Design review of a minibinder against an archaeal AbrB/MazE/SpoVT family protein

The binder covers a stretch of strands and an adjoining short helix on an archaeal AbrB/MazE/SpoVT family DNA-binding domain-containing protein. This surface offers aromatic and other nonpolar side chains, flanked by lysines and glutamates. All structures and effects on binding described here are computed predictions, not measurements.

Target sequence: MDVEFLARLQAQNRIQIPVEIRQRFKLKPKEFLEVEVKSLERYDTETFYAKLKPDGRITIPWEIVQVLEIKPGNLLRVRLRAEEE

Starting binder, 93 residues: MSPAEALEEIERLQRRFVRAGDMREGIRQLERDSRPLLSLPKAELLALIARGFDRVHAEESPKARSGEDMQRLEQGLDMVLAVIMREWAKANQ

Structure prediction before any mutation:
């Protein structure tokens, strides 16, 4: 899987993964996803691994939020890759 | 290192981090102490972290006294995943 979408950073540094993407690629809770986040204003990009939560969200690590200088409400470009075998 | 030894070490790091009071020192400890794990294949390391995540979450969740405690536990386990895999990527280019 390799997909991009736009999402707003939510409270507690979470991003909602759109339901249509989760259904299309059959993403399940507890899966680890490789996540790339790009700040649209700074063009900085950071990559991390995150666990898909039951509510369809992932959490951006605090250090990455600081490096990208993003806040809740900011619009981000998000790219997901699944670690499947 | 055997898979059983690796799992025990991962669980130890996860428990220590989620119980720690200082996130920055916890991150520094993870960076140092994850080194023996970084020679593992990526898929094996991720699978072991997932197993440890589930086990430590089950151990710690009954101790949560509020939704905030549960959030802190889960964010801590998320941080362990992120830090270990960042260090793995550095070591494995």
């Amino acid at each position: 899987m390799d997909v991009e979408f736009l999402a707003r950073l939510q409270a507690q540094n979470r991003i909602q993964i759109p339901v249509e993407i989760r259904q299309r690629f059959k993403l399940k809770p507890k899966e680890f996803l490789e996540v790339e986040v790009k700040s649209l204003e700074r063009y900085d990009t950071e990559t991390f691994y995150a666990k898909l939560k039951p509510d369809g969200r992932i959490t951006i690590p605090w250090e990455i939020v600081q490096v990208l200088e993003i806040k809740p409400g900011n619009l981000l470009r998000v790219r997901l890759r699944a670690e499947e075998e | 290192m055997s898979p059983a030894e690796a799992l025990e070490e991962i669980e130890r790091l996860q428990r220590r981090f989620v119980r720690a009071g200082d996130m920055r020192e916890g991150i520094r400890q993870l960076e140092r102490d994850s080194r023996p794990l970084l020679s593992l294949p990526k898929a094996e390391l991720l699978a072991l972290i997932a197993r440890g995540f589930d086990r430590v979450h089950a151990e710690e969740s009954p101790k949560a006294r509020s939704g905030e405690d549960m959030q802190r536990l889960e964010q801590g386990l998320d941080m362990v995943l992120a830090v270990i895999m960042r260090e793995w990527a550095k070591a494995n280019q």

At the start, the binder leans mainly on helices 3 and 4. Its L46, I49, A50, L81 and M85 cover the patch around target F32 and Y49, while its M23, M79 and A82 meet the region of target P61 and W62. Every substitution is made in the binder and judged against the current lead, the best design up to that point.

Round 1 makes A89->K in helix 4, which is predicted to strengthen binding. The alanine has no lasting partner, whereas the lysine just reaches target E34 and T47. A long, positive side chain near a glutamate plausibly adds attraction. This design becomes the current lead.

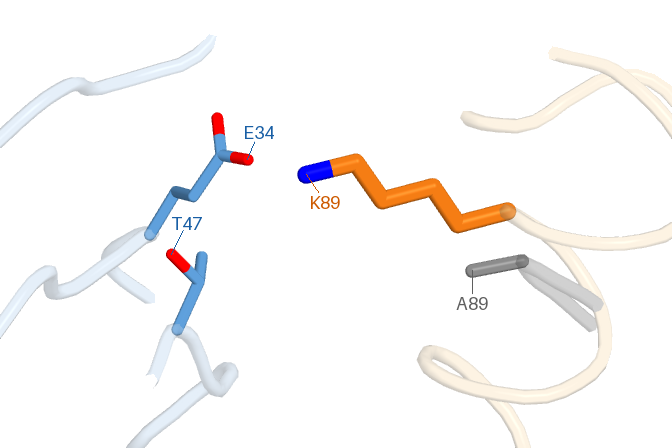
A89->K near target E34 and T47, with the old side chain in gray, the new one in orange and target residues in blue. These views use one predicted model apiece and draw its polar contacts as dashes; the text counts only contacts that most of the models share.

In round 2, L81->M in helix 4 is predicted to weaken binding sharply. The leucine nestles against target F32, Y49 and A50, but with methionine the binder cannot be placed reliably. Both are hydrophobic, so the branched shape of leucine probably matters. L81 stays.

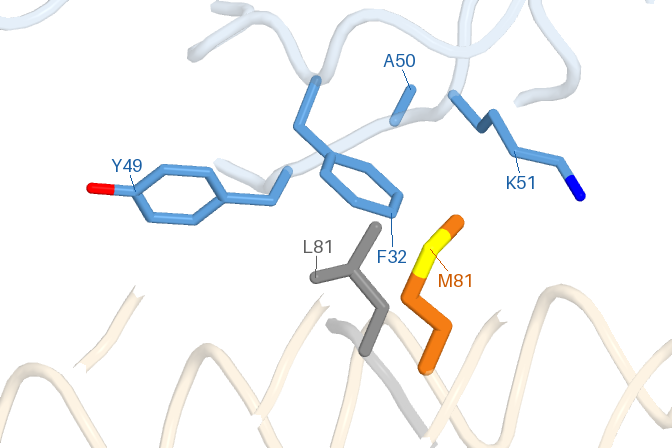
L81->M beside target F32, Y49, A50 and K51.

Round 3 tries K42->N in helix 3, and binding is predicted to diminish greatly. The lysine forms a hydrogen bond to target Y49 and a salt bridge with target E83, while the variant has no dependable bound arrangement. Asparagine lacks the charge and is probably too short to serve both partners, so K42 is retained.

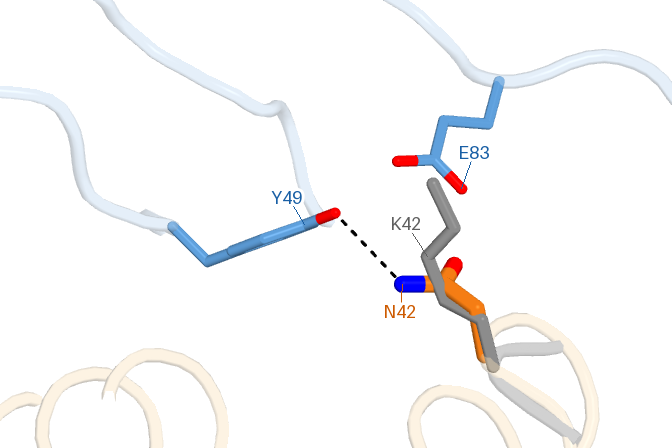
K42->N with target Y49 and E83.

Q75->D in helix 4, in round 4, is predicted to leave binding about the same. A glancing contact with target Q12 gives way to an equally faint one with target T59, and the substitution is not kept.

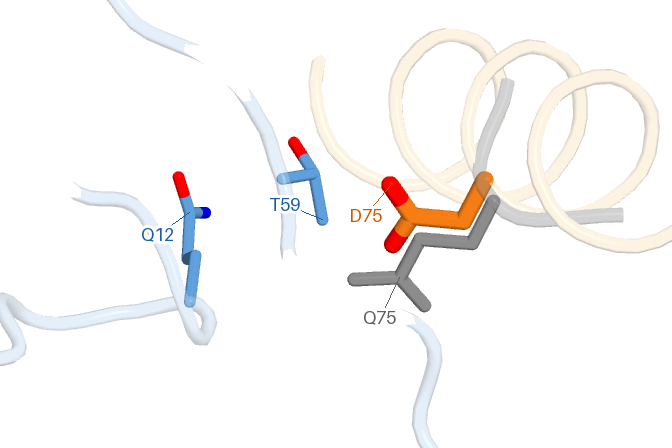
Q75->D near target Q12 and T59.

Round 5 brings P3->A to helix 1, with no appreciable change in predicted binding. Neither residue engages the target, and the current lead stands.

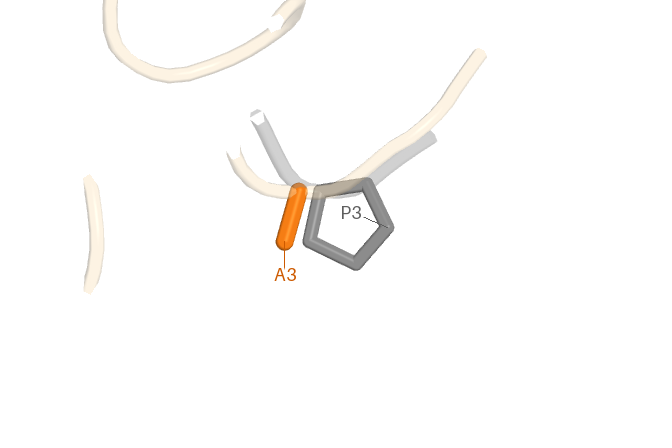
P3->A, with no target residue close enough to show.

In round 6, F53->D in helix 3 is predicted to boost binding greatly. The phenylalanine rests against target K51; the aspartate keeps that packing and adds a salt bridge to it. Meanwhile, binder D54 switches its salt bridge from target K51 to target K30. The likely benefit is that each of these lysines now has an acidic partner. D53 joins K89 in the current lead.

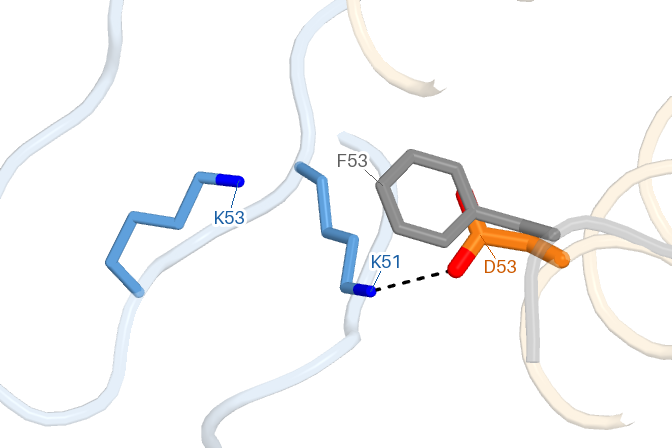
F53->D beside target K51 and K53.

Round 7 tests K63->Q in helix 3, and predicted binding holds level. Neither side chain has a persistent target contact. Elsewhere, binder I27 gains packing against target E63 and binder L46 against target E83, without evident benefit. The substitution is set aside.

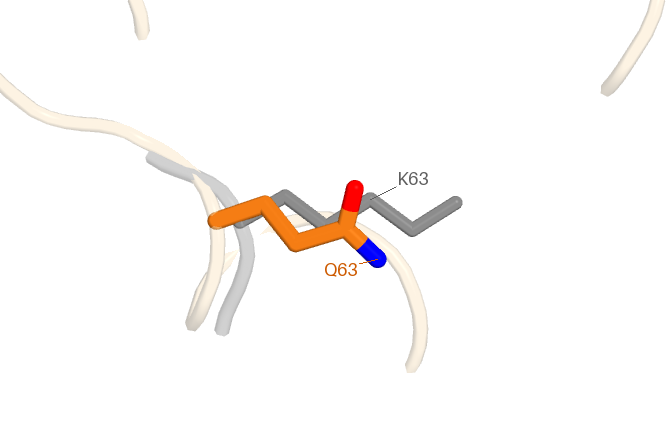
K63->Q, with no target residue in drawing range.

The loop substitution P41->S in round 8 also makes little difference to predicted binding. Neither residue holds on to the target, although neighboring binder K42 loses its hydrogen bond to target Y49. This suggests that the cost of K42->N involves more than that bond. P41 remains.

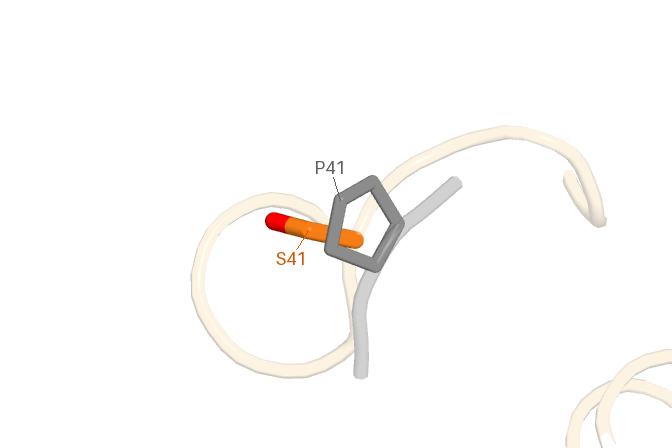
P41->S, with no target residue near enough to appear.

Round 9 introduces M70->R in helix 4 and is predicted to have essentially no effect on binding. The methionine has no stable target partner and the added charge finds none, so the current lead is unchanged.

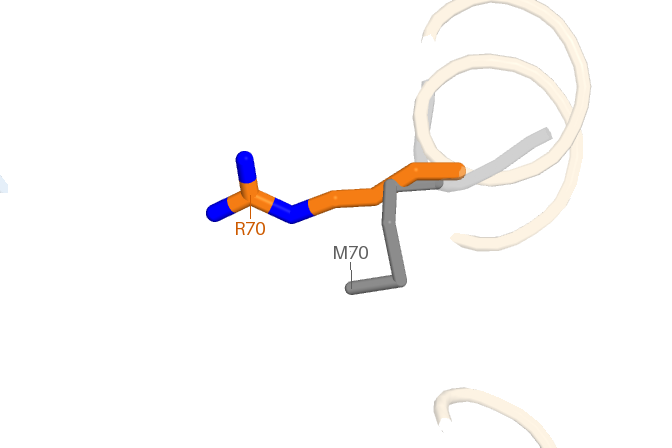
M70->R, too far from the target for any of its residues to be drawn.

In round 10, D78->Q in helix 4 is predicted to weaken binding. The aspartate forms a salt bridge with target K53. Glutamine instead hydrogen-bonds to the backbone of target Y49 and K51 and lies against target A50. Binder E74 takes over the pairing with target K53, and binder K42 loses its hydrogen bond to target Y49. The new contacts apparently fail to repay the lost ones, and D78 is kept.

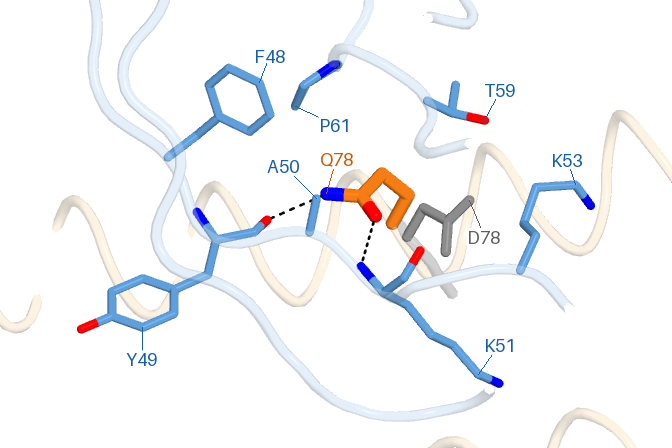
D78->Q among target residues including Y49, A50, K51 and K53.

Round 11, R24->Q in helix 2, leaves predicted binding much as it was. Both side chains only graze target W62, so the charge seems unimportant here. The substitution is not carried forward.

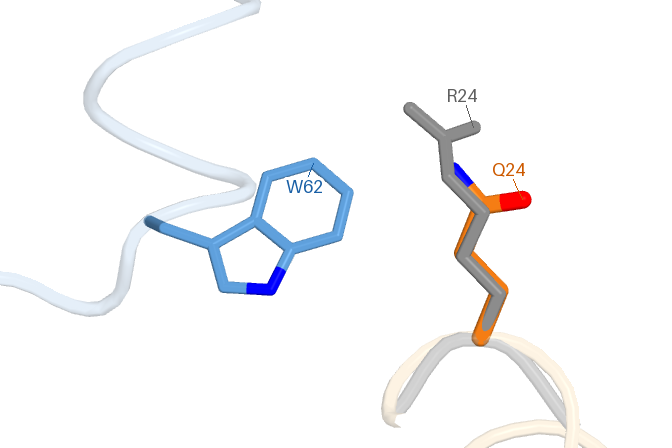
R24->Q next to target W62.

With A82->G in helix 4, round 12 is predicted to diminish binding severely. The alanine methyl group sits against target P61. Glycine loses this contact, and binder M79 also loses its packing on that proline. A gap at the interface and a more flexible helix could both contribute. A82 stays.

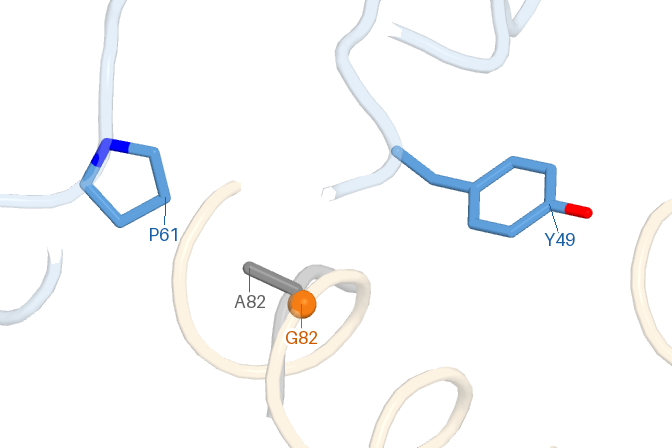
A82->G with target Y49 and P61.

Round 13 tries A82->L at the same position, and binding is again predicted to weaken sharply. Leucine keeps the contact with target P61 and reaches target I64, but binder K42 loses its hydrogen bond to target Y49. Taken with glycine, this suggests a space sized for a methyl group, where extra bulk shifts the binder. Alanine is retained.

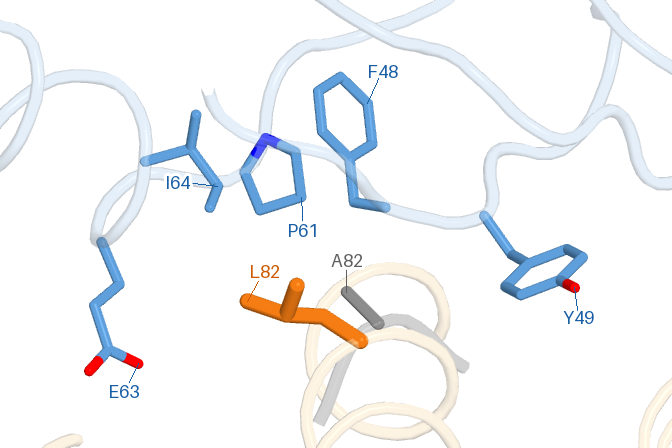
A82->L among target F48, Y49, P61, E63 and I64.

In round 14, Q75->L in helix 4 is predicted to be roughly neutral for binding. Like aspartate earlier, leucine trades a light touch on target Q12 for one on target T59. Neither an acidic nor a hydrophobic side chain seems to gain anything here, and Q75 remains.

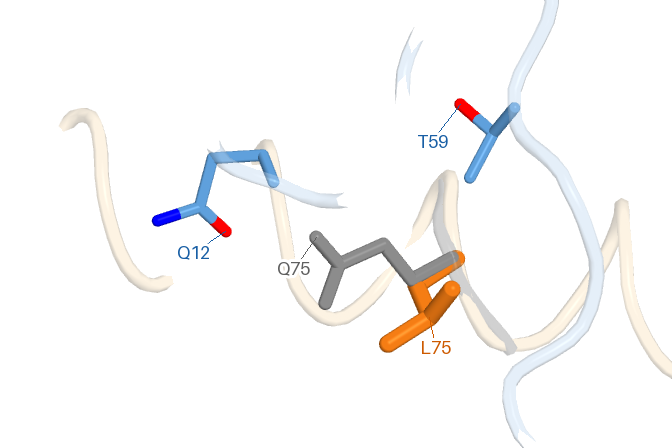
Q75->L near target Q12 and T59.

Round 15 makes E74->Q in helix 4, which is predicted to diminish binding. Both residues only skim target K53, so direct contacts do not explain the result. Longer-range attraction between the glutamate and that lysine may be what is lost. The current lead keeps E74.

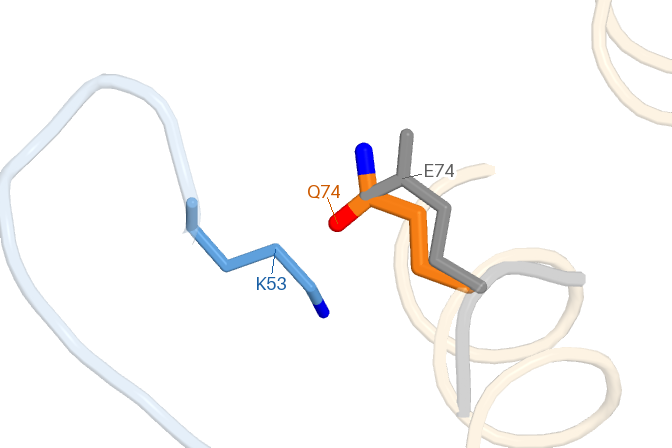
E74->Q beside target K53.

R86->N in helix 4, in round 16, is predicted to weaken binding. The arginine forms a salt bridge with target E63, whereas the shorter, neutral asparagine finds no lasting partner. Loss of that charge pair is the likely cause, and R86 stays.

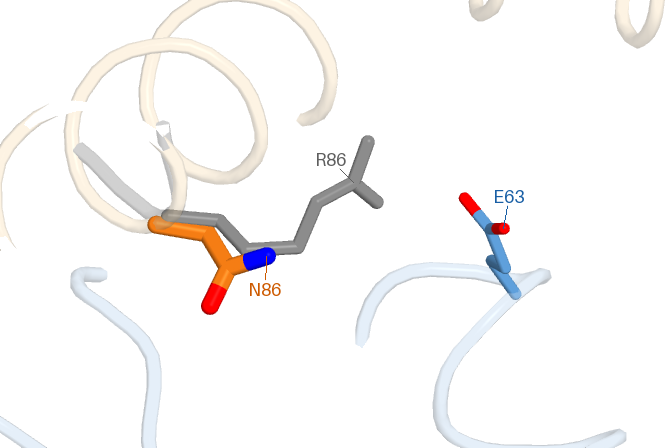
R86->N with target E63.

Round 17 places D54->Y in helix 3, and binding is predicted to diminish. The aspartate's salt bridge with target K30 gives way to a marginal contact with the same lysine. An aromatic ring appears to be a poor replacement for the charge, so the substitution is dropped.

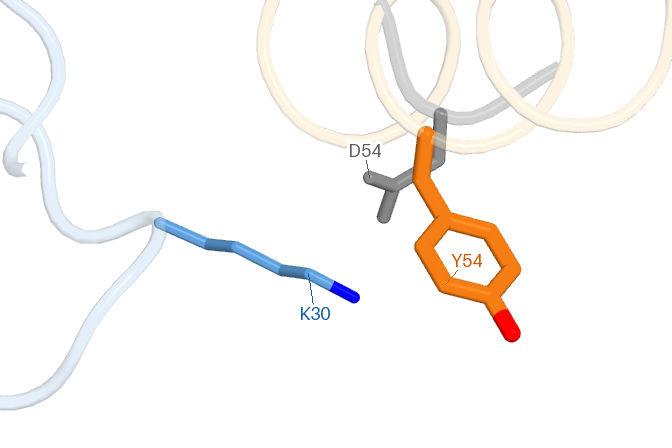
D54->Y next to target K30.

The best design overall is A89->K/F53->D, which is predicted to bind far more strongly than the start. Its interface is modelled with confidence, and in that structure binder K89 forms a salt bridge with target E34, a closer engagement than round 1 shows.

Final sequence: MSPAEALEEIERLQRRFVRAGDMREGIRQLERDSRPLLSLPKAELLALIARGDDRVHAEESPKARSGEDMQRLEQGLDMVLAVIMREWKKANQ

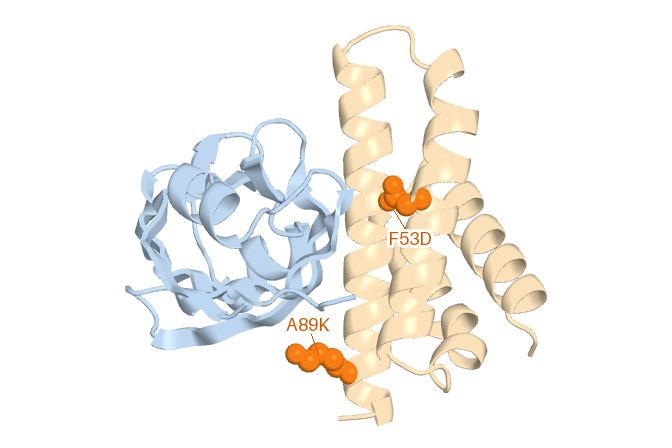
The whole final complex, with the target in pale blue, the binder in pale orange and the side chains from A89->K/F53->D as orange spheres.

The predictions favor a closely fitted nonpolar center on this target. Binder position 81 suits leucine against target F32, Y49 and A50, and position 82 suits alanine against target P61. Methionine at the first, and glycine or leucine at the second, are best avoided. Binder M23, L46, I49, A50, M79 and M85 complete the modelled packing, though no round tests them.

Around that center, the predictions favor complementary charges. Acidic side chains suit binder positions 53 and 54, facing target K51 and K30, and positions 74 and 78, near target K53. Long basic side chains suit binder positions 42, 86 and 89, facing target E83, E63 and E34 respectively. The uncharged alternative examined at each of these positions is predicted to bind more weakly, while the substitutions tried at binder positions 3, 24, 41, 63, 70 and 75 make little difference. The main things to avoid are disturbing the central fit and giving up these charges, even in exchange for new hydrogen bonds.